# Fitting a nanobody to a Sphingomonas nucleotidyltransferase family protein

How does a binder cover a surface where leucines, methionines and prolines lie among arginines? Nonpolar groups gain from leaving water, while charged groups need water or a polar partner. That is the problem posed by this site on our target, a nucleotidyltransferase family protein from Sphingomonas.

The target sequence is: MRVAVVLAAGRSRRFGRQNKLLARIGALSLIERTLAIARAAPVARVIVVTGHGRAAVTRAARGPRTTIVRARDHAEGMGASLRAALRALRPCERQMLLFLGDMPAVPPGMAGRLARALRAGDAGVRPAYRGRPGHPVLLRLPPPMVPKGDAGPGRGLAMRTVAGPRGCVQDIDTRQMLIRLAPKQSIVR

The starting nanobody (VHH) is: QVQLVESGGGMVQPGGSLRLSCAASGFIVDYLIMSWVRRAPGKGPEWVSYIYVYGGTADYADSVKGRFTISRDNAKNTLYLQMNSLKPEDTALYYCARIAILPSFELDVIWGQGTQVTVSS

Predicted structure:
């Protein structure tokens, strides 16, 4: 069974006093746009990992087939988020589709392409844009693990890439980037 | 620096029990996915069990459900596989593995060298 994970814990320093995931592009916040993409993916449910802006981000993230968990390890940032996601997995959930909460330009069809591209020998699949590895990332857990044989080394952990557009590598770091992505409507806050 | 060392294999009659150990060094087992994988003679590798970080959630291959139990002792930094009601088809080289998701979202897997389990009359 496949589960989407949306990492929504932090990176608000350059965005001023507000959590950037709550800033809007048109009618939807960044987190709402990312969640729409994740919920449309071929997954059984969505896990959202939150951080310090937990109340407002939690409210925005609520929805069908969604579990919200909090990253509480202040020392490790991304490591704490990934650990919280792993803790929330059920035994039958053997594929994890990882999204970043600040990448609203991920094409909605990208997740389906990754799922179709995953082969029996692959540990995971991700898009690449002009040599840059992108998002979302599909991981198989446990990966197809090939122990070394008697005679030779085998490191059979294959991570494949497929071509993906710029949106797969485009995160929102500042309000200036948000303004450039906005349609003809004003940016909130 | 990071190492996994399996032990506890051996010969046992059908219906017997063994407990495999996997001593870990260079990392803490309670923060990762830990797994047992086996390779029977003439066959490809087969995952046996894995345990998720925290909470003790575990999963098993259908062929071993109800007979095998994966566990960990965080104080000893050790992973275990309790194998009960052993059958001849459980004969294999058993490996311990650590699986981590790196901040780059790539998987990192480290293997032990394995311990042999032989179930025969």

Residues are numbered sequentially along each chain, without an antibody numbering scheme. All structures and outcomes here are computed predictions, untested by experiment.

## L107N

What does L107N do to affinity for the target? It sharply lowers the predicted affinity.

In the binder's CDR3 loop, L107 rests against target L139, L141 and P143. Asparagine is similar in size but polar, and these neighbours probably cannot replace the hydrogen bonds it makes with water. The mutant has no reliable modelled pose, so we keep the starting design.

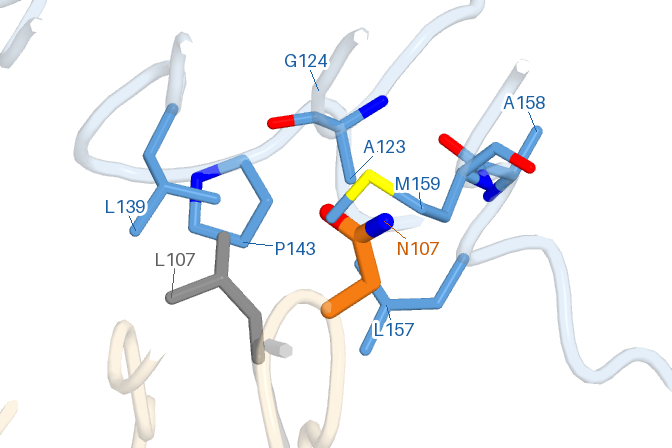
L107N laid onto the earlier design's pose near target L139 and P143, with the old side chain gray, the new one orange and target residues blue. Each close-up shows one of several predicted models, with close polar atoms joined by dashes; a bond that most other predictions lack is treated as absent in the text.

## Y50W + G55S

Is Y50W + G55S harmful or helpful to the complex? The prediction says helpful.

Both substitutions lie in CDR2. Y50 touches target P142, while the larger W50 also reaches target R94. S55 meets target R87, where glycine had no steady contact. Elsewhere, binder W47 gains target P142, and target R83 exchanges packing with binder Y31 for a salt bridge with binder D30. Broader coverage may explain the gain, though we cannot credit either substitution alone. Both are carried forward.

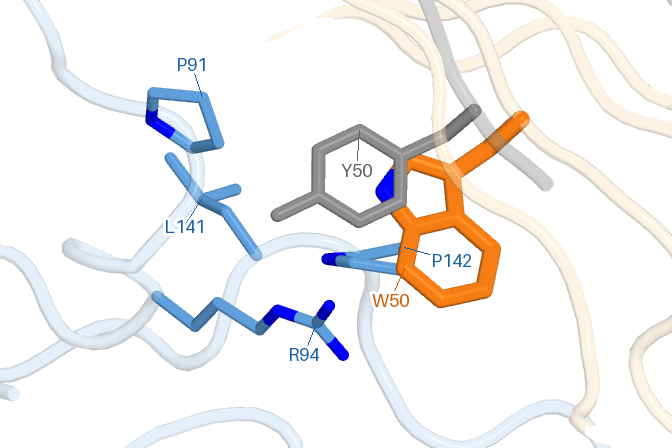
Y50W beside target P91, R94, L141 and P142.

## Y54E

Should we consider Y54E a downgrade from the best design so far? No, it is predicted to be essentially a lateral move.

Y54 in CDR2 lies against target R83 and R87. Glutamate keeps those contacts and forms salt bridges with target R72 and R87. The attraction may only repay the cost of stripping water from the charges. We keep tyrosine.

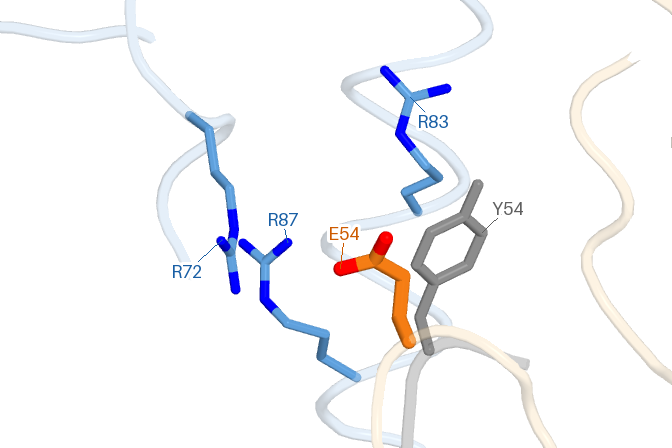
Y54E with target R72, R83 and R87.

## I101W + F105L

Is binding diminished in the I101W + F105L mutant? Yes, predicted binding is weaker.

In CDR3, F105 fills a pocket formed by target L7, M78, L98, L100, H135 and V137, of which leucine retains only M78. Tryptophan at binder position 101 keeps target L82 and L139 and trades L141 for M96. Binder I33 also loses target L141. The underfilled pocket is a plausible cause, but the two substitutions are not separated here. Neither is kept.

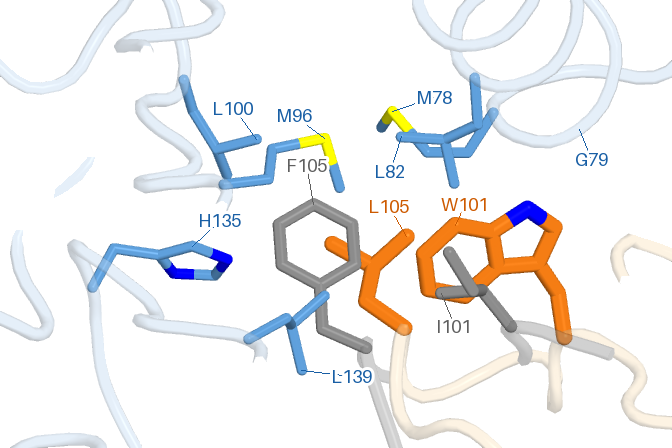
I101W + F105L among target M78, L82, M96, L100, H135 and L139.

## Y52L

How would you characterise the effect of Y52L? It is favourable: computed binding improves.

Y52 in CDR2 touches target L89, whereas leucine touches both L89 and P91. Binder W50 now lies against target P91 and hydrogen-bonds to its backbone, and binder I33 reaches target L86, although binder S55 leaves target R87. The smaller side chain may let its neighbours settle closer to the target loop. Y52L joins the best design so far.

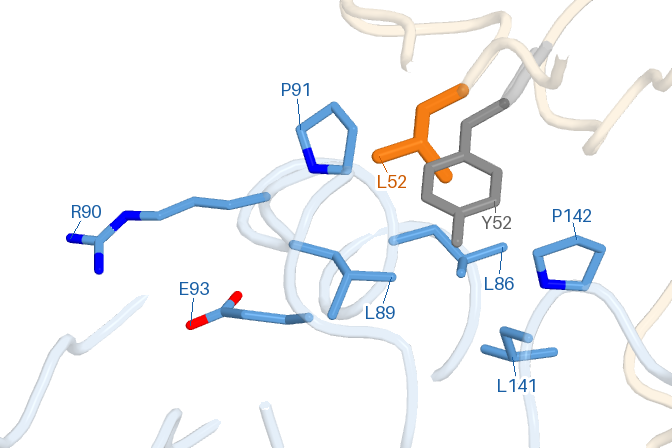
Y52L near target L86, L89, R90 and P91.

## W50Y

Does W50Y help or harm the complex? It is predicted to harm it.

This reversal isolates binder position 50. Tryptophan covers target P91, R94, L141 and P142 and makes the backbone hydrogen bond, while tyrosine keeps only P142. Binder L52 and D59 lose target P91 too. The indole seems to supply both breadth and a well-placed hydrogen-bond donor, so W50 stays.

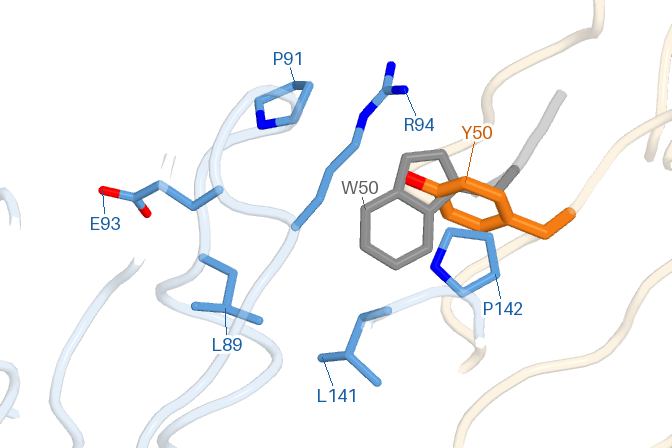
W50Y with target P91, R94, L141 and P142.

## F105Y

Is F105Y a step down from the best design so far? Yes, a predicted downgrade.

Tyrosine remains in the pocket but loses target L82 and V137, and binder W50 loses its hydrogen bond. New contacts elsewhere, with target P153 and M159, do not compensate. The added hydroxyl is probably hard to accommodate among mostly nonpolar side chains. We keep phenylalanine.

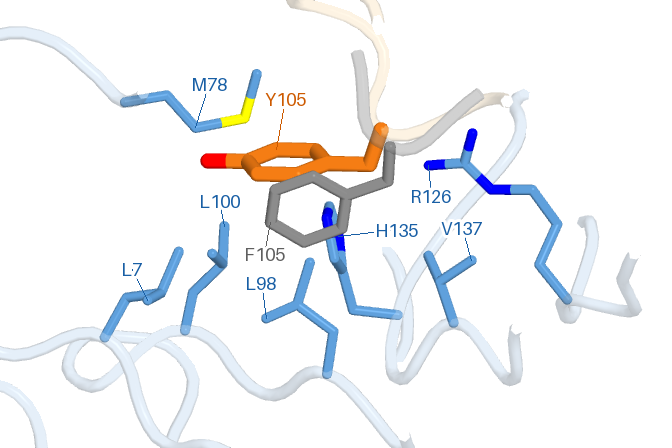
F105Y among target L7, M78, L98, L100, H135 and V137.

## A58R

Does A58R diminish binding? Yes, modelled binding falls.

A58 in CDR2 only grazes target P91, and arginine finds no lasting partner. Binder E106 gains a salt bridge with target R126, but binder W47 leaves target R94 and the binder's W50 hydrogen bond disappears. A long, positive side chain may unsettle CDR2 beside this arginine-bearing target loop. Alanine stays.

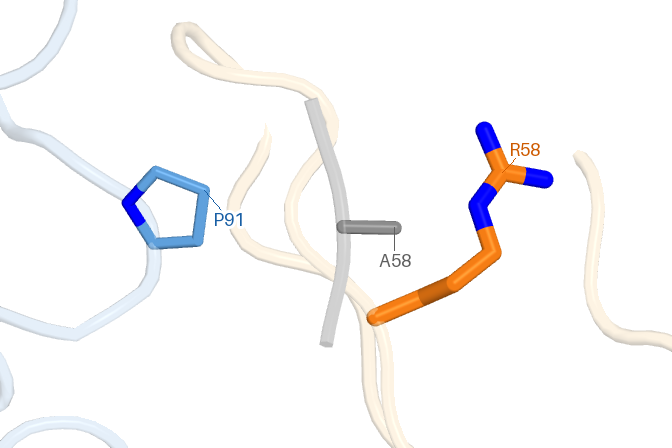
A58R beside target P91.

## T57A + A97L

What is the effect of T57A + A97L? It is unfavourable: predicted binding suffers.

CDR2 position 57 touches target P91 as either threonine or alanine. At the base of CDR3, A97 brushes target M145, yet the larger leucine makes no steady contact. Binder Y95 loses target P147, binder I99 loses target M145, and binder W50 again loses its hydrogen bond. The damage looks indirect and cannot be assigned to one substitution. Both are dropped.

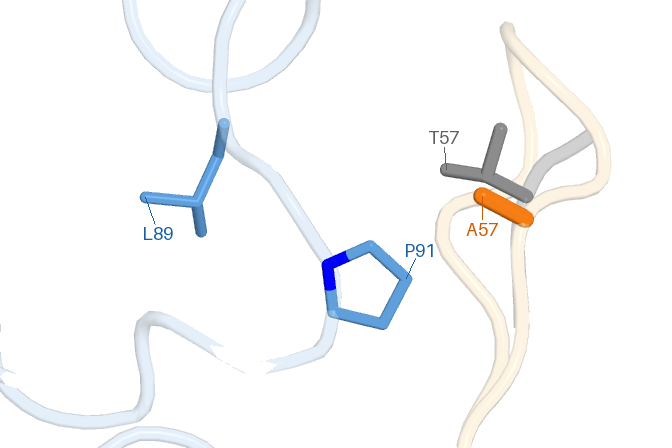
T57A near target L89 and P91.

## Y54R

What does Y54R do to affinity? It leaves the expected affinity about unchanged.

Arginine lies against target R87, just as tyrosine does. Aromatic, negative and positive side chains have now fared alike at binder position 54, which suggests a tolerant position where water screens charge. Tyrosine remains.

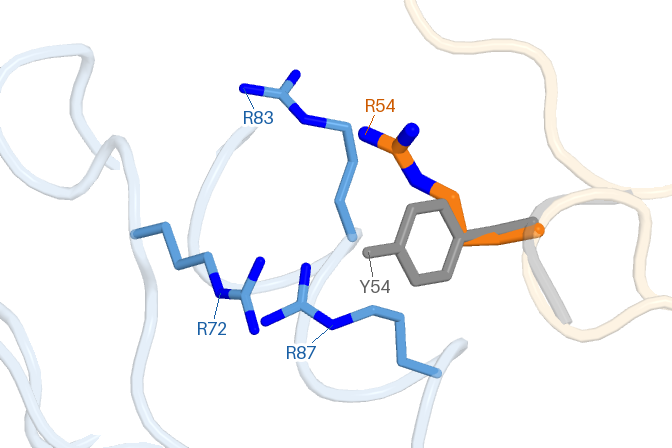
Y54R with target R72, R83 and R87.

## F105E

Is F105E helpful or harmful? It is predicted to be severely harmful.

The binder's phenylalanine ring sits among target L7, M78, L100 and their neighbours, while the glutamate mutant cannot be placed with confidence. Burying a carboxylate there would probably be very costly, which fits the smaller setback with tyrosine's hydroxyl. F105 is retained.

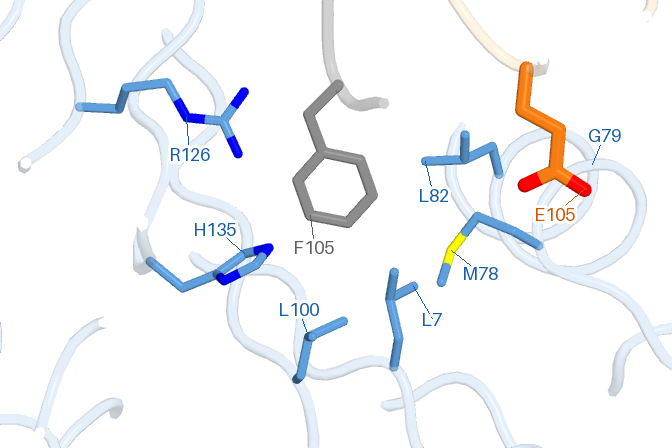
F105E laid onto the earlier design's pose, near target L7, M78, L82, L100 and H135.

## V53P

Should V53P count as a downgrade? No, it is a predicted upgrade.

V53 in CDR2 has no steady target contact, whereas proline meets target L86. Binder I101 shifts from target L86 to M96, while binder F105 gives up target L82 and binder V109 gives up target M145. Proline may help by adding nonpolar contact and by restricting the loop's backbone. V53P is carried forward.

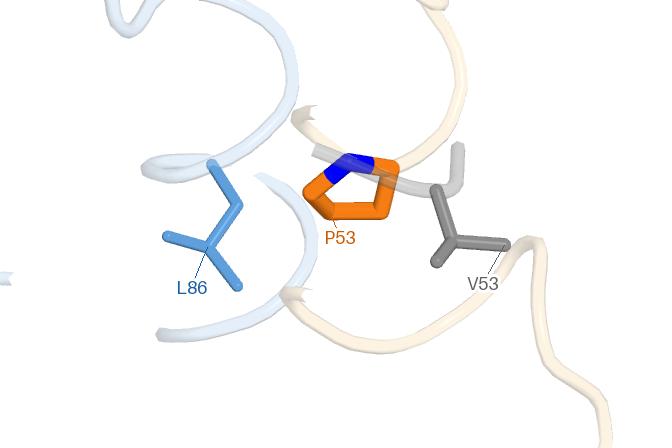
V53P beside target L86.

## D59V

Is binding diminished by D59V? Yes, it is predicted to weaken.

D59 in CDR2 touches target P91 and forms a salt bridge with target R94. Valine keeps only the former contact. Binder W47 also loses target R94, and binder W50 loses its hold on target P91. Unlike the bridges from binder position 54, this one seems to help organise the surrounding interface. Aspartate stays.

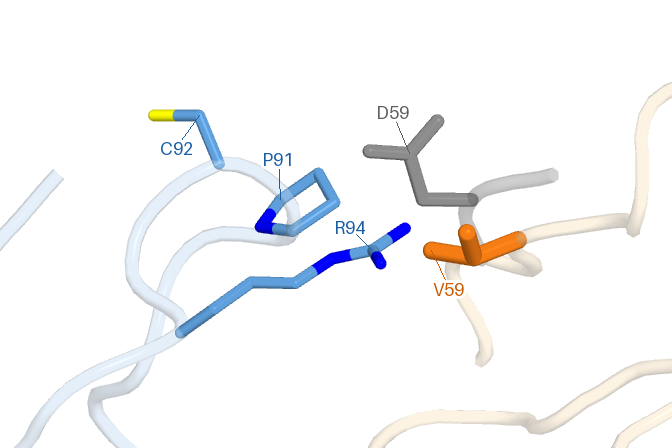
D59V with target P91, C92 and R94.

## S104Q

How would you describe the effect of S104Q? It is neutral: computed binding is essentially unaltered.

Both serine and glutamine at this CDR3 position make a backbone hydrogen bond to target R126, which probably explains why the side chain matters little. We keep serine.

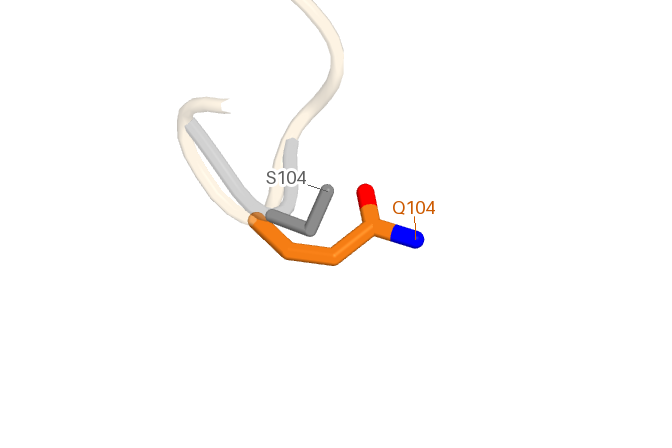
S104Q, with no target residue close enough to be drawn.

## V109E

What does V109E do to affinity? It lowers the predicted affinity.

V109 in CDR3 skims target P143 and R155, and glutamate just as lightly skims target P143, G154 and L157. Such faint contacts do not explain the loss, although partly burying a charge without a salt bridge could contribute. Valine stays.

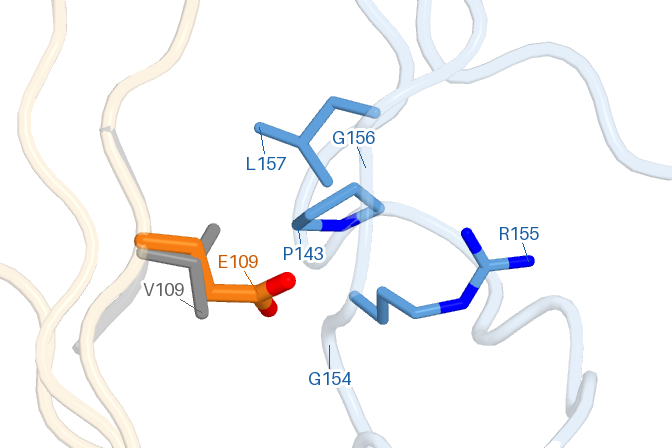
V109E near target P143, G154, R155 and L157.

## What this target wants

The best design overall carries Y50W + Y52L + V53P + G55S. It is predicted to bind far better than the start, and its interface is modelled with confidence.

Its sequence is: QVQLVESGGGMVQPGGSLRLSCAASGFIVDYLIMSWVRRAPGKGPEWVSWILPYSGTADYADSVKGRFTISRDNAKNTLYLQMNSLKPEDTALYYCARIAILPSFELDVIWGQGTQVTVSS

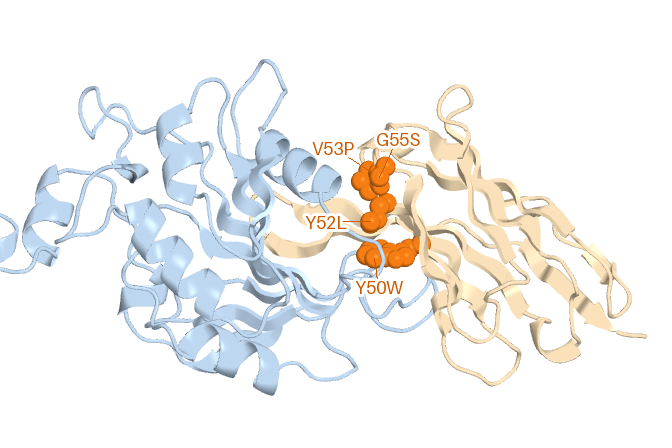
The whole final complex, with the target pale blue, the binder pale orange and the side chains that differ from the start as orange spheres.

In CDR3, the predictions favour nonpolar side chains: phenylalanine at 105 for the pocket around target L7, M78 and L100, and leucine at 107 against target L139, L141 and P143. Binder I101 packs alongside, and framework V37, P45, Y95 and W111 cover the patch at target M145 and P147.

In CDR2, they favour tryptophan at 50 for packing and a hydrogen bond at target P91, leucine at 52 against the same loop, proline at 53 on target L86, and aspartate at 59 opposite target R94. The separate contribution of binder S55 is unknown, and binder positions 54 and 104 tolerate the substitutions tried.

The predictions argue most strongly against a charge at binder position 105 or a polar residue at 107. They also disfavour a hydroxyl on the binder's F105 ring, arginine at 58, glutamate at 109, and changes that loosen W50 from the target's backbone.